Researcher: The target is ribosomal protein bL28 from Rickettsia akari: MSRKCELTGVGVLYGNNVSHSQRKTRRRFEPNLRSVKFTSDITAGKYRLSVNARCISSVEKAGGFDAYILQADDNVLSSNARAIKKKIIQTKTAKSL

The starting antibody Fv is: VH: EVQLVQSGAEVKKPGASVKVSCKASGYTFIRIKIHWVRQAPGQGLEWIGYILPKYSYVTYARKFQGRVTMTADTSTSTVYMELSSLRSEDTAVYYCARVAGPYSPDLAYWGQGTLVTVSS VL: DVQVTQSPSSLSASVGDRVTITCRSSQSLVYLYGNTYISWYLHKPGKAPQLLIYEVSNRASGVPDRFSGSGSGTDFTLTISSLQPEDFATYYCQQNLGRLMTFGQGTKVEIK

In silico complex, binder last:
Amino acid sequence: MSRKCELTGVGVLYGNNVSHSQRKTRRRFEPNLRSVKFTSDITAGKYRLSVNARCISSVEKAGGFDAYILQADDNVLSSNARAIKKKIIQTKTAKSL
Amino acid sequence: EVQLVQSGAEVKKPGASVKVSCKASGYTFIRIKIHWVRQAPGQGLEWIGYILPKYSYVTYARKFQGRVTMTADTSTSTVYMELSSLRSEDTAVYYCARVAGPYSPDLAYWGQGTLVTVSS
Amino acid sequence: DVQVTQSPSSLSASVGDRVTITCRSSQSLVYLYGNTYISWYLHKPGKAPQLLIYEVSNRASGVPDRFSGSGSGTDFTLTISSLQPEDFATYYCQQNLGRLMTFGQGTKVEIK
């Protein structure tokens, strides 16, 4: 189970041992993750994701959750987020038939 | 360099349809929204909608719902806006515009505009 | 839908004048991280619109520093500190939060 933002892939960051205080060496800048429910207009579903706190703003700027996740790189998405994206794509395709 | 090049001016009769093209270059086409905005003579700018070419995800302004269709051809990096059931009030310059980046709503790059004239 | 209304509809000014244009939204444009989704565009006849200001106060690339934006909540202002001949244009505010965008009616700036 990753402790990374499910939408951006940002996880635990480790600083340079020389450039940073070594008093912080075993504690690094942890991502500030929040449990957020996002609504898909395509599926009419709500999906809970653990995301970087800034992701709410990023989703809004992108024009909503569907627009965000459809343009997101699969490589940075969590397995949960990729499954949600797949469901959105499948629902969109079914409605086009 | 990002460029958006639109198709040429069109003259149409009421009741017809028009399809304006917007060919994009200088960036990765499929992951960035392209918007359409128009300006009728003596009027302000009016947002029509956008397409995200990946998966052809579209959003239309309520006023145009049912009359506008946006499509993308990824092989040619081209988006299209088709407006049907044309009226004289649809006479306008139509612009395509690309957002500054994937998570930006700001229209940073604009096509040159396409004049569509609807007259009898 | 969120509506934005500009004032004045038009104004006449001389080169060197300070010009102020206001934009009022029908609801607050401030969101979770304090971001405010208002932008300003310049439009000249025969040319494509040009992004001037994004997120209230940030100048777009290449925009001169005589252009500034301010405001919060529902009230926003575009200021041109010293009007130049090339600033003769129509200016639009735009809300761009979420799925929908709305432009103001425009403010035409004319040289006396």

Where do they meet?

Modeller: On a largely helical surface. The heavy chain covers the target's Ala67, Leu70, Gln71 and Ile89, while the light chain faces the more polar Ser57, Glu60 and Lys61. Antibody residues carry H: or L: and are numbered sequentially along each chain; target residues have no prefix. Every structure and change in binding here is computed, not measured.

Researcher: In the first round, does H:P105A with L:N96F make a stronger or weaker binder?

Modeller: Neither: it is predicted to be about level with the parent sequence, our best so far, which stays. H:Ala105 grazes Lys61 as the proline does. L:Phe96 reaches Gly63 where the asparagine has no steady partner, but L:Asn35 loses its hydrogen bond to Ser57.

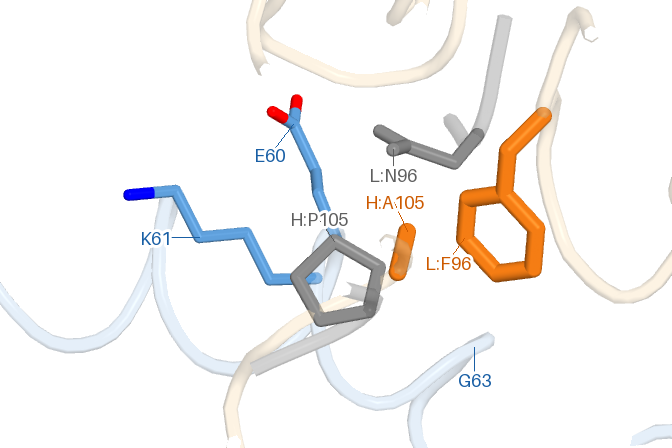
L:N96F and H:P105A near Glu60, Lys61 and Gly63, with old side chains gray, new ones orange and target residues blue. Only one of the repeated predictions is pictured each time, with dashes for its possible hydrogen bonds; the text goes by what most predictions agree on, which may be fewer bonds.

Researcher: Describe the predicted effect of H:Y50T.

Modeller: None. H:Tyr50 only brushes Ala62, Gly63 and Ala67, and threonine makes no lasting contact, so the ring appears to contribute little. The parent sequence stands.

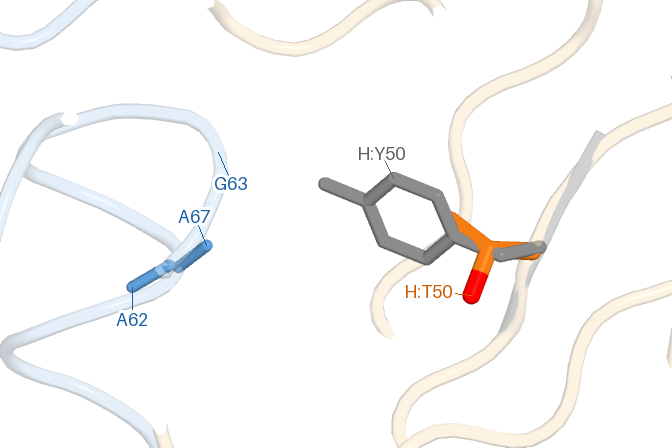
H:Y50T beside the target's Ala62, Gly63 and Ala67.

Researcher: Does L:L29V with L:Y31T compromise recognition?

Modeller: No, predicted recognition improves slightly, and both are carried forward. L:Tyr31 rests against Glu60, whereas the smaller threonine just skims it and Ser57. Neither residue at L:29 holds a target contact. These contacts do not readily explain the gain.

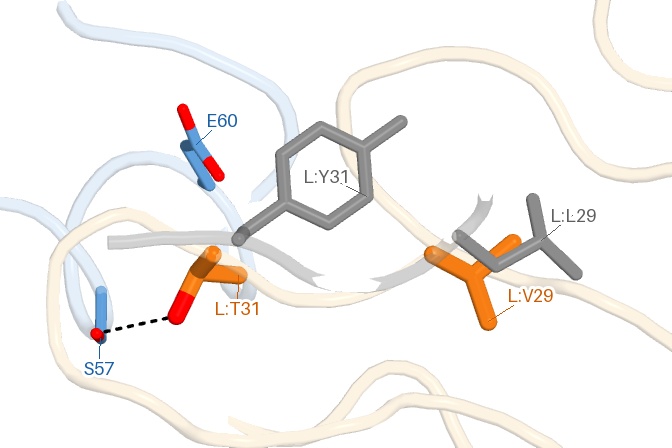
L:Y31T and L:L29V with the target's Ser57 and Glu60.

Researcher: Is H:Y103I with H:S104D going to bind worse?

Modeller: No, about equally in the prediction, so neither is kept. H:Ile103 retains the tyrosine's contact with Tyr68 and adds Ala62, while H:Pro102 loses its backbone hydrogen bond to Gln71. H:Asp104, like the serine, hardly meets Lys61 and forms no salt bridge.

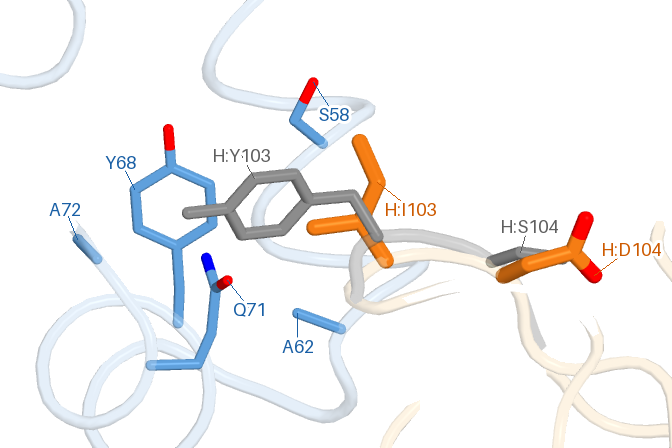
H:Y103I and H:S104D near the target's Ala62, Tyr68 and Gln71.

Researcher: Is H:Y55V stronger or weaker than the parent sequence?

Modeller: Weaker, as modelled, so tyrosine stays. H:Tyr55 lies across Leu70 and Ile89. Valine keeps Leu70 and the backbone hydrogen bond to Lys92 but loses Ile89, probably because it is too short to span this hydrophobic patch.

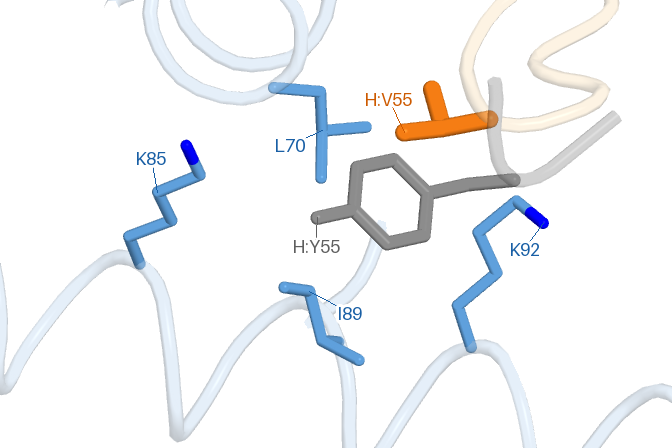
H:Y55V with the target's Leu70, Lys85, Ile89 and Lys92.

Researcher: What change is expected from L:R99K?

Modeller: None. Lysine reproduces the arginine's salt bridge to Asp41 and its packing against Gly63, suggesting that either long, positive side chain serves. Arginine remains.

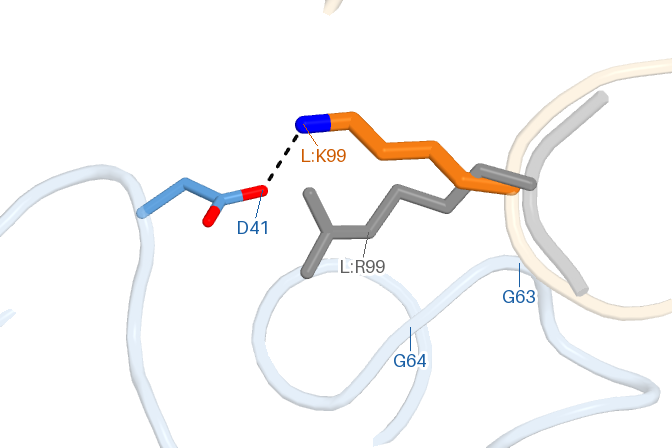
L:R99K near the target's Asp41, Gly63 and Gly64.

Researcher: Does L:R99L compromise recognition?

Modeller: Yes, predicted recognition slips slightly, and the substitution is dropped. Leucine still meets Gly63 but cannot pair with Asp41. It may be keeping the bulk without the charge that compensates for it.

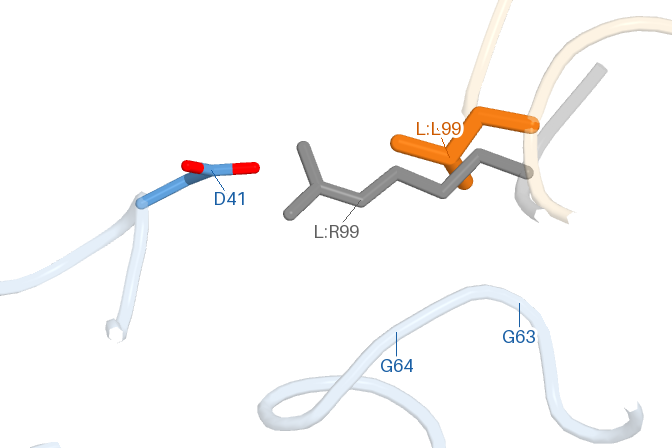
L:R99L near the target's Asp41, Gly63 and Gly64.

Researcher: Will H:P105Q with L:G98N bind worse?

Modeller: Yes, it is predicted to, so the parent sequence holds. H:Gln105 keeps the proline's contact with Lys61 and adds a hydrogen bond to the Glu60 backbone. L:Asn98 loses the glycine's faint contacts with Glu60 and Gly63. Replacing proline or glycine could disturb loop shape, but neither substitution can be blamed alone.

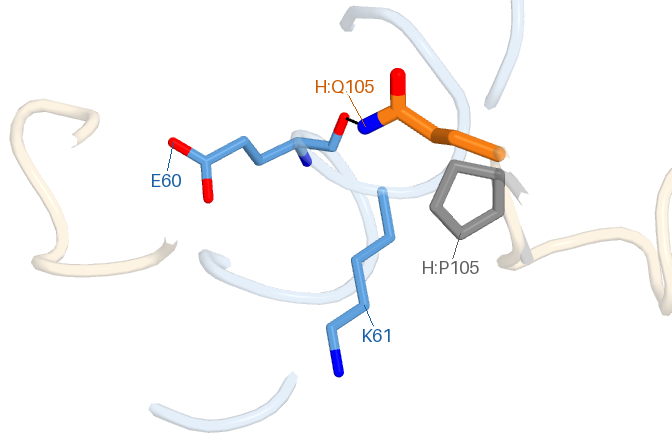
H:P105Q beside the target's Glu60 and Lys61.

Researcher: Does H:K33F give a stronger or weaker binder?

Modeller: Stronger, by prediction, and it joins the parent sequence. H:Lys33 donates a hydrogen bond to the Ala62 backbone; phenylalanine instead lies against Ala67 and Gln71. A ring plausibly suits the alanine's methyl group and the glutamine's carbon chain, and avoids the cost of partly burying a charge.

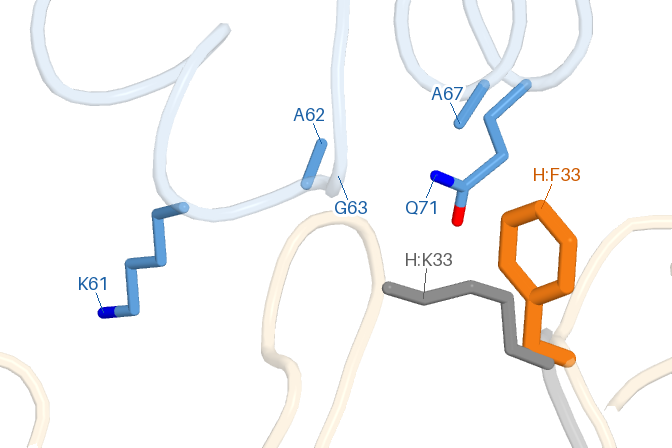
H:K33F among the target's Ala62, Ala67 and Gln71.

Researcher: How would you sum up H:S56D with L:R99F?

Modeller: Decline, and a large one in predicted binding, so both are discarded. H:Asp56 preserves the serine's backbone hydrogen bond to Lys92. L:Phe99 trades the Asp41 salt bridge and Gly63 contact for Ala62, while H:Tyr103 loses its packing against Ala62 and its backbone bond to Gln71. The new ring may displace the interface, though the aspartate could also contribute.

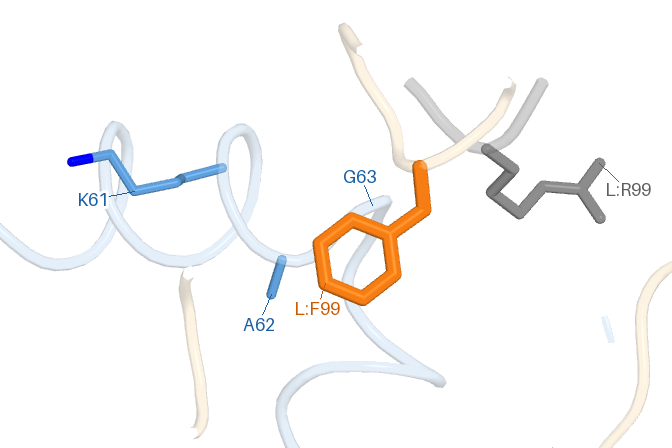
L:R99F near the target's Lys61, Ala62 and Gly63, with the old binder laid onto the new pose.

Researcher: Is recognition compromised by H:P105W with L:R99Q?

Modeller: Yes, severely in the prediction, and neither is adopted. Where the proline rests on Lys61, H:Trp105 hydrogen-bonds to the Lys61 and Ala62 backbones and presses against Ala62 and Gly63. L:Gln99 exchanges the salt bridge for a bond to the Gly63 backbone. Meanwhile H:Tyr55 and H:Ser56 lose their bonds to Lys92, so the local gains may come at the expense of the wider fit.

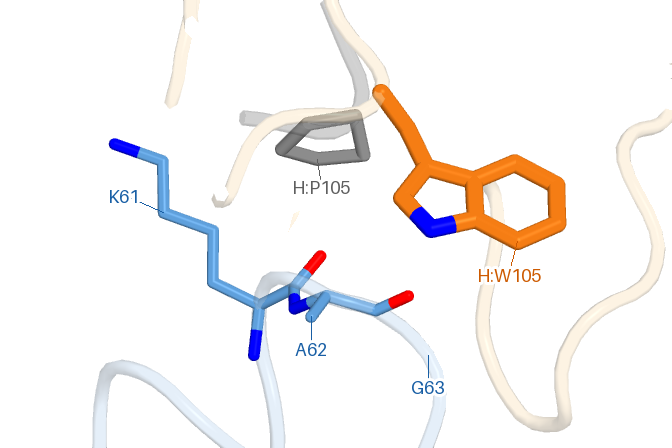
H:P105W beside the target's Lys61, Ala62 and Gly63.

Researcher: Is L:Y33S with L:N35K going to bind worse?

Modeller: No, slightly better as computed, and both are kept. L:Tyr33 leans on Ile56, whereas serine sits against Ser57 and hydrogen-bonds to Glu60 through both backbone and side chain. L:Lys35 packs against Ser57 in place of the asparagine's hydrogen bond. A small donor and a nearby positive charge may suit the acidic Glu60, though their effects are not separated.

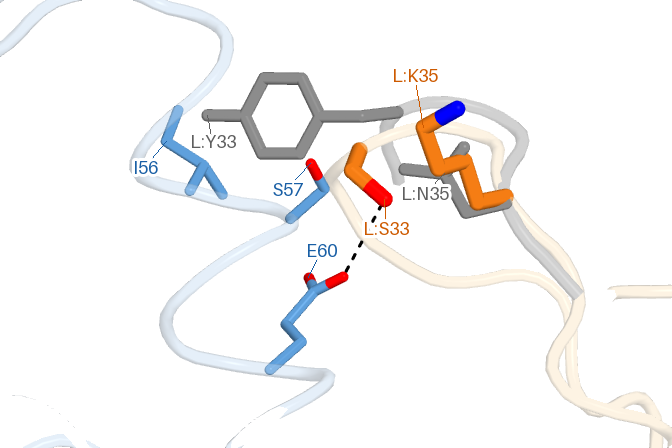
L:Y33S and L:N35K with the target's Ile56, Ser57 and Glu60.

Researcher: Is H:Y55W with L:R99S stronger or weaker?

Modeller: Neither; it is expected to be about on par, so the parent sequence stays. H:Trp55 covers Leu70 and Ile89 as tyrosine does and adds a hydrogen bond to the Leu70 backbone. L:Ser99 gives up the salt bridge and bonds backbone to backbone with Gly63. Both may be tolerated, or their effects may cancel.

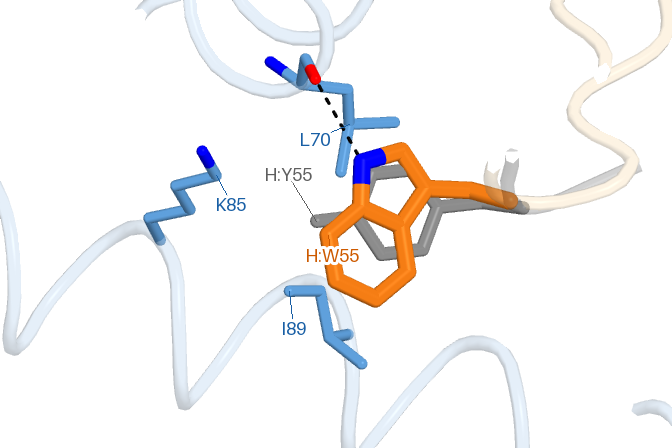
H:Y55W with the target's Leu70, Lys85 and Ile89.

Researcher: What is the consequence of L:R99G?

Modeller: Improvement, though the predicted gain is slight, and glycine is carried forward. It only grazes Gly63, and both the Asp41 salt bridge and the bond from L:Tyr37 to Glu60 disappear. Lost contacts cannot explain a gain; less crowding or a freer backbone might.

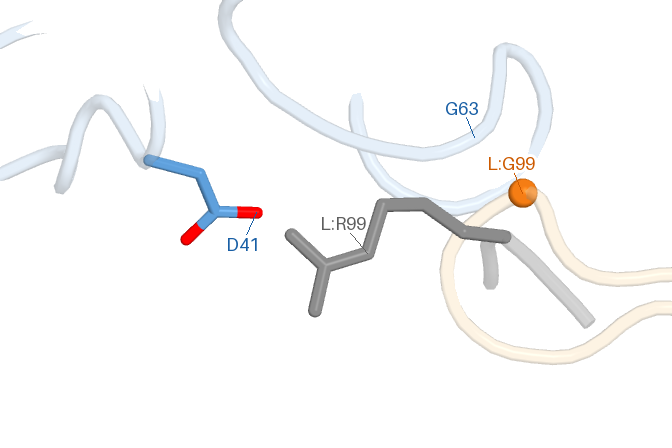
L:R99G near the target's Asp41 and Gly63.

Researcher: Which variant ranks highest overall?

Modeller: The one with H:K33F, L:L29V, L:Y31T, L:Y33S, L:N35K and L:R99G. It is predicted to bind far better than the start, with a confidently modelled interface: VH: EVQLVQSGAEVKKPGASVKVSCKASGYTFIRIFIHWVRQAPGQGLEWIGYILPKYSYVTYARKFQGRVTMTADTSTSTVYMELSSLRSEDTAVYYCARVAGPYSPDLAYWGQGTLVTVSS VL: DVQVTQSPSSLSASVGDRVTITCRSSQSVVTLSGKTYISWYLHKPGKAPQLLIYEVSNRASGVPDRFSGSGSGTDFTLTISSLQPEDFATYYCQQNLGGLMTFGQGTKVEIK

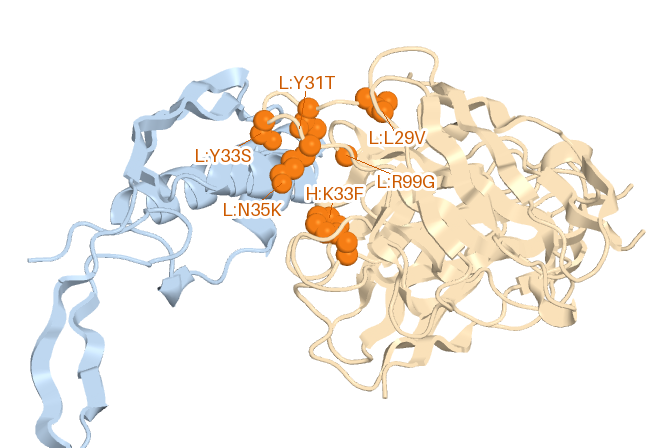
The whole final complex, with the target pale blue, the binder pale orange and side chains that differ from the start as orange spheres.

Researcher: What does this target want from a binder?

Modeller: The predictions favor aromatic packing from the heavy chain: H:Phe33 on Ala67 and Gln71, and a ring at H:55 large enough to span Leu70 and Ile89. H:Leu52 and H:Tyr57, never varied, pack alongside them. H:Tyr103 covers Tyr68, although isoleucine appears tolerated there.

On the light chain they favor small polar residues, L:Thr31 and L:Ser33, hydrogen-bonding to Glu60, with L:Lys35 against Ser57, though each arrives in a paired substitution. L:Tyr37 and the acidic L:Glu55 hold Lys61. At L:99 glycine does best, so the Asp41 salt bridge appears dispensable.

They disfavor shortening H:55 to valine and placing bulky uncharged residues at L:99. On the evidence of paired substitutions only, they also disfavor enlarging H:Pro105, even when that adds hydrogen bonds.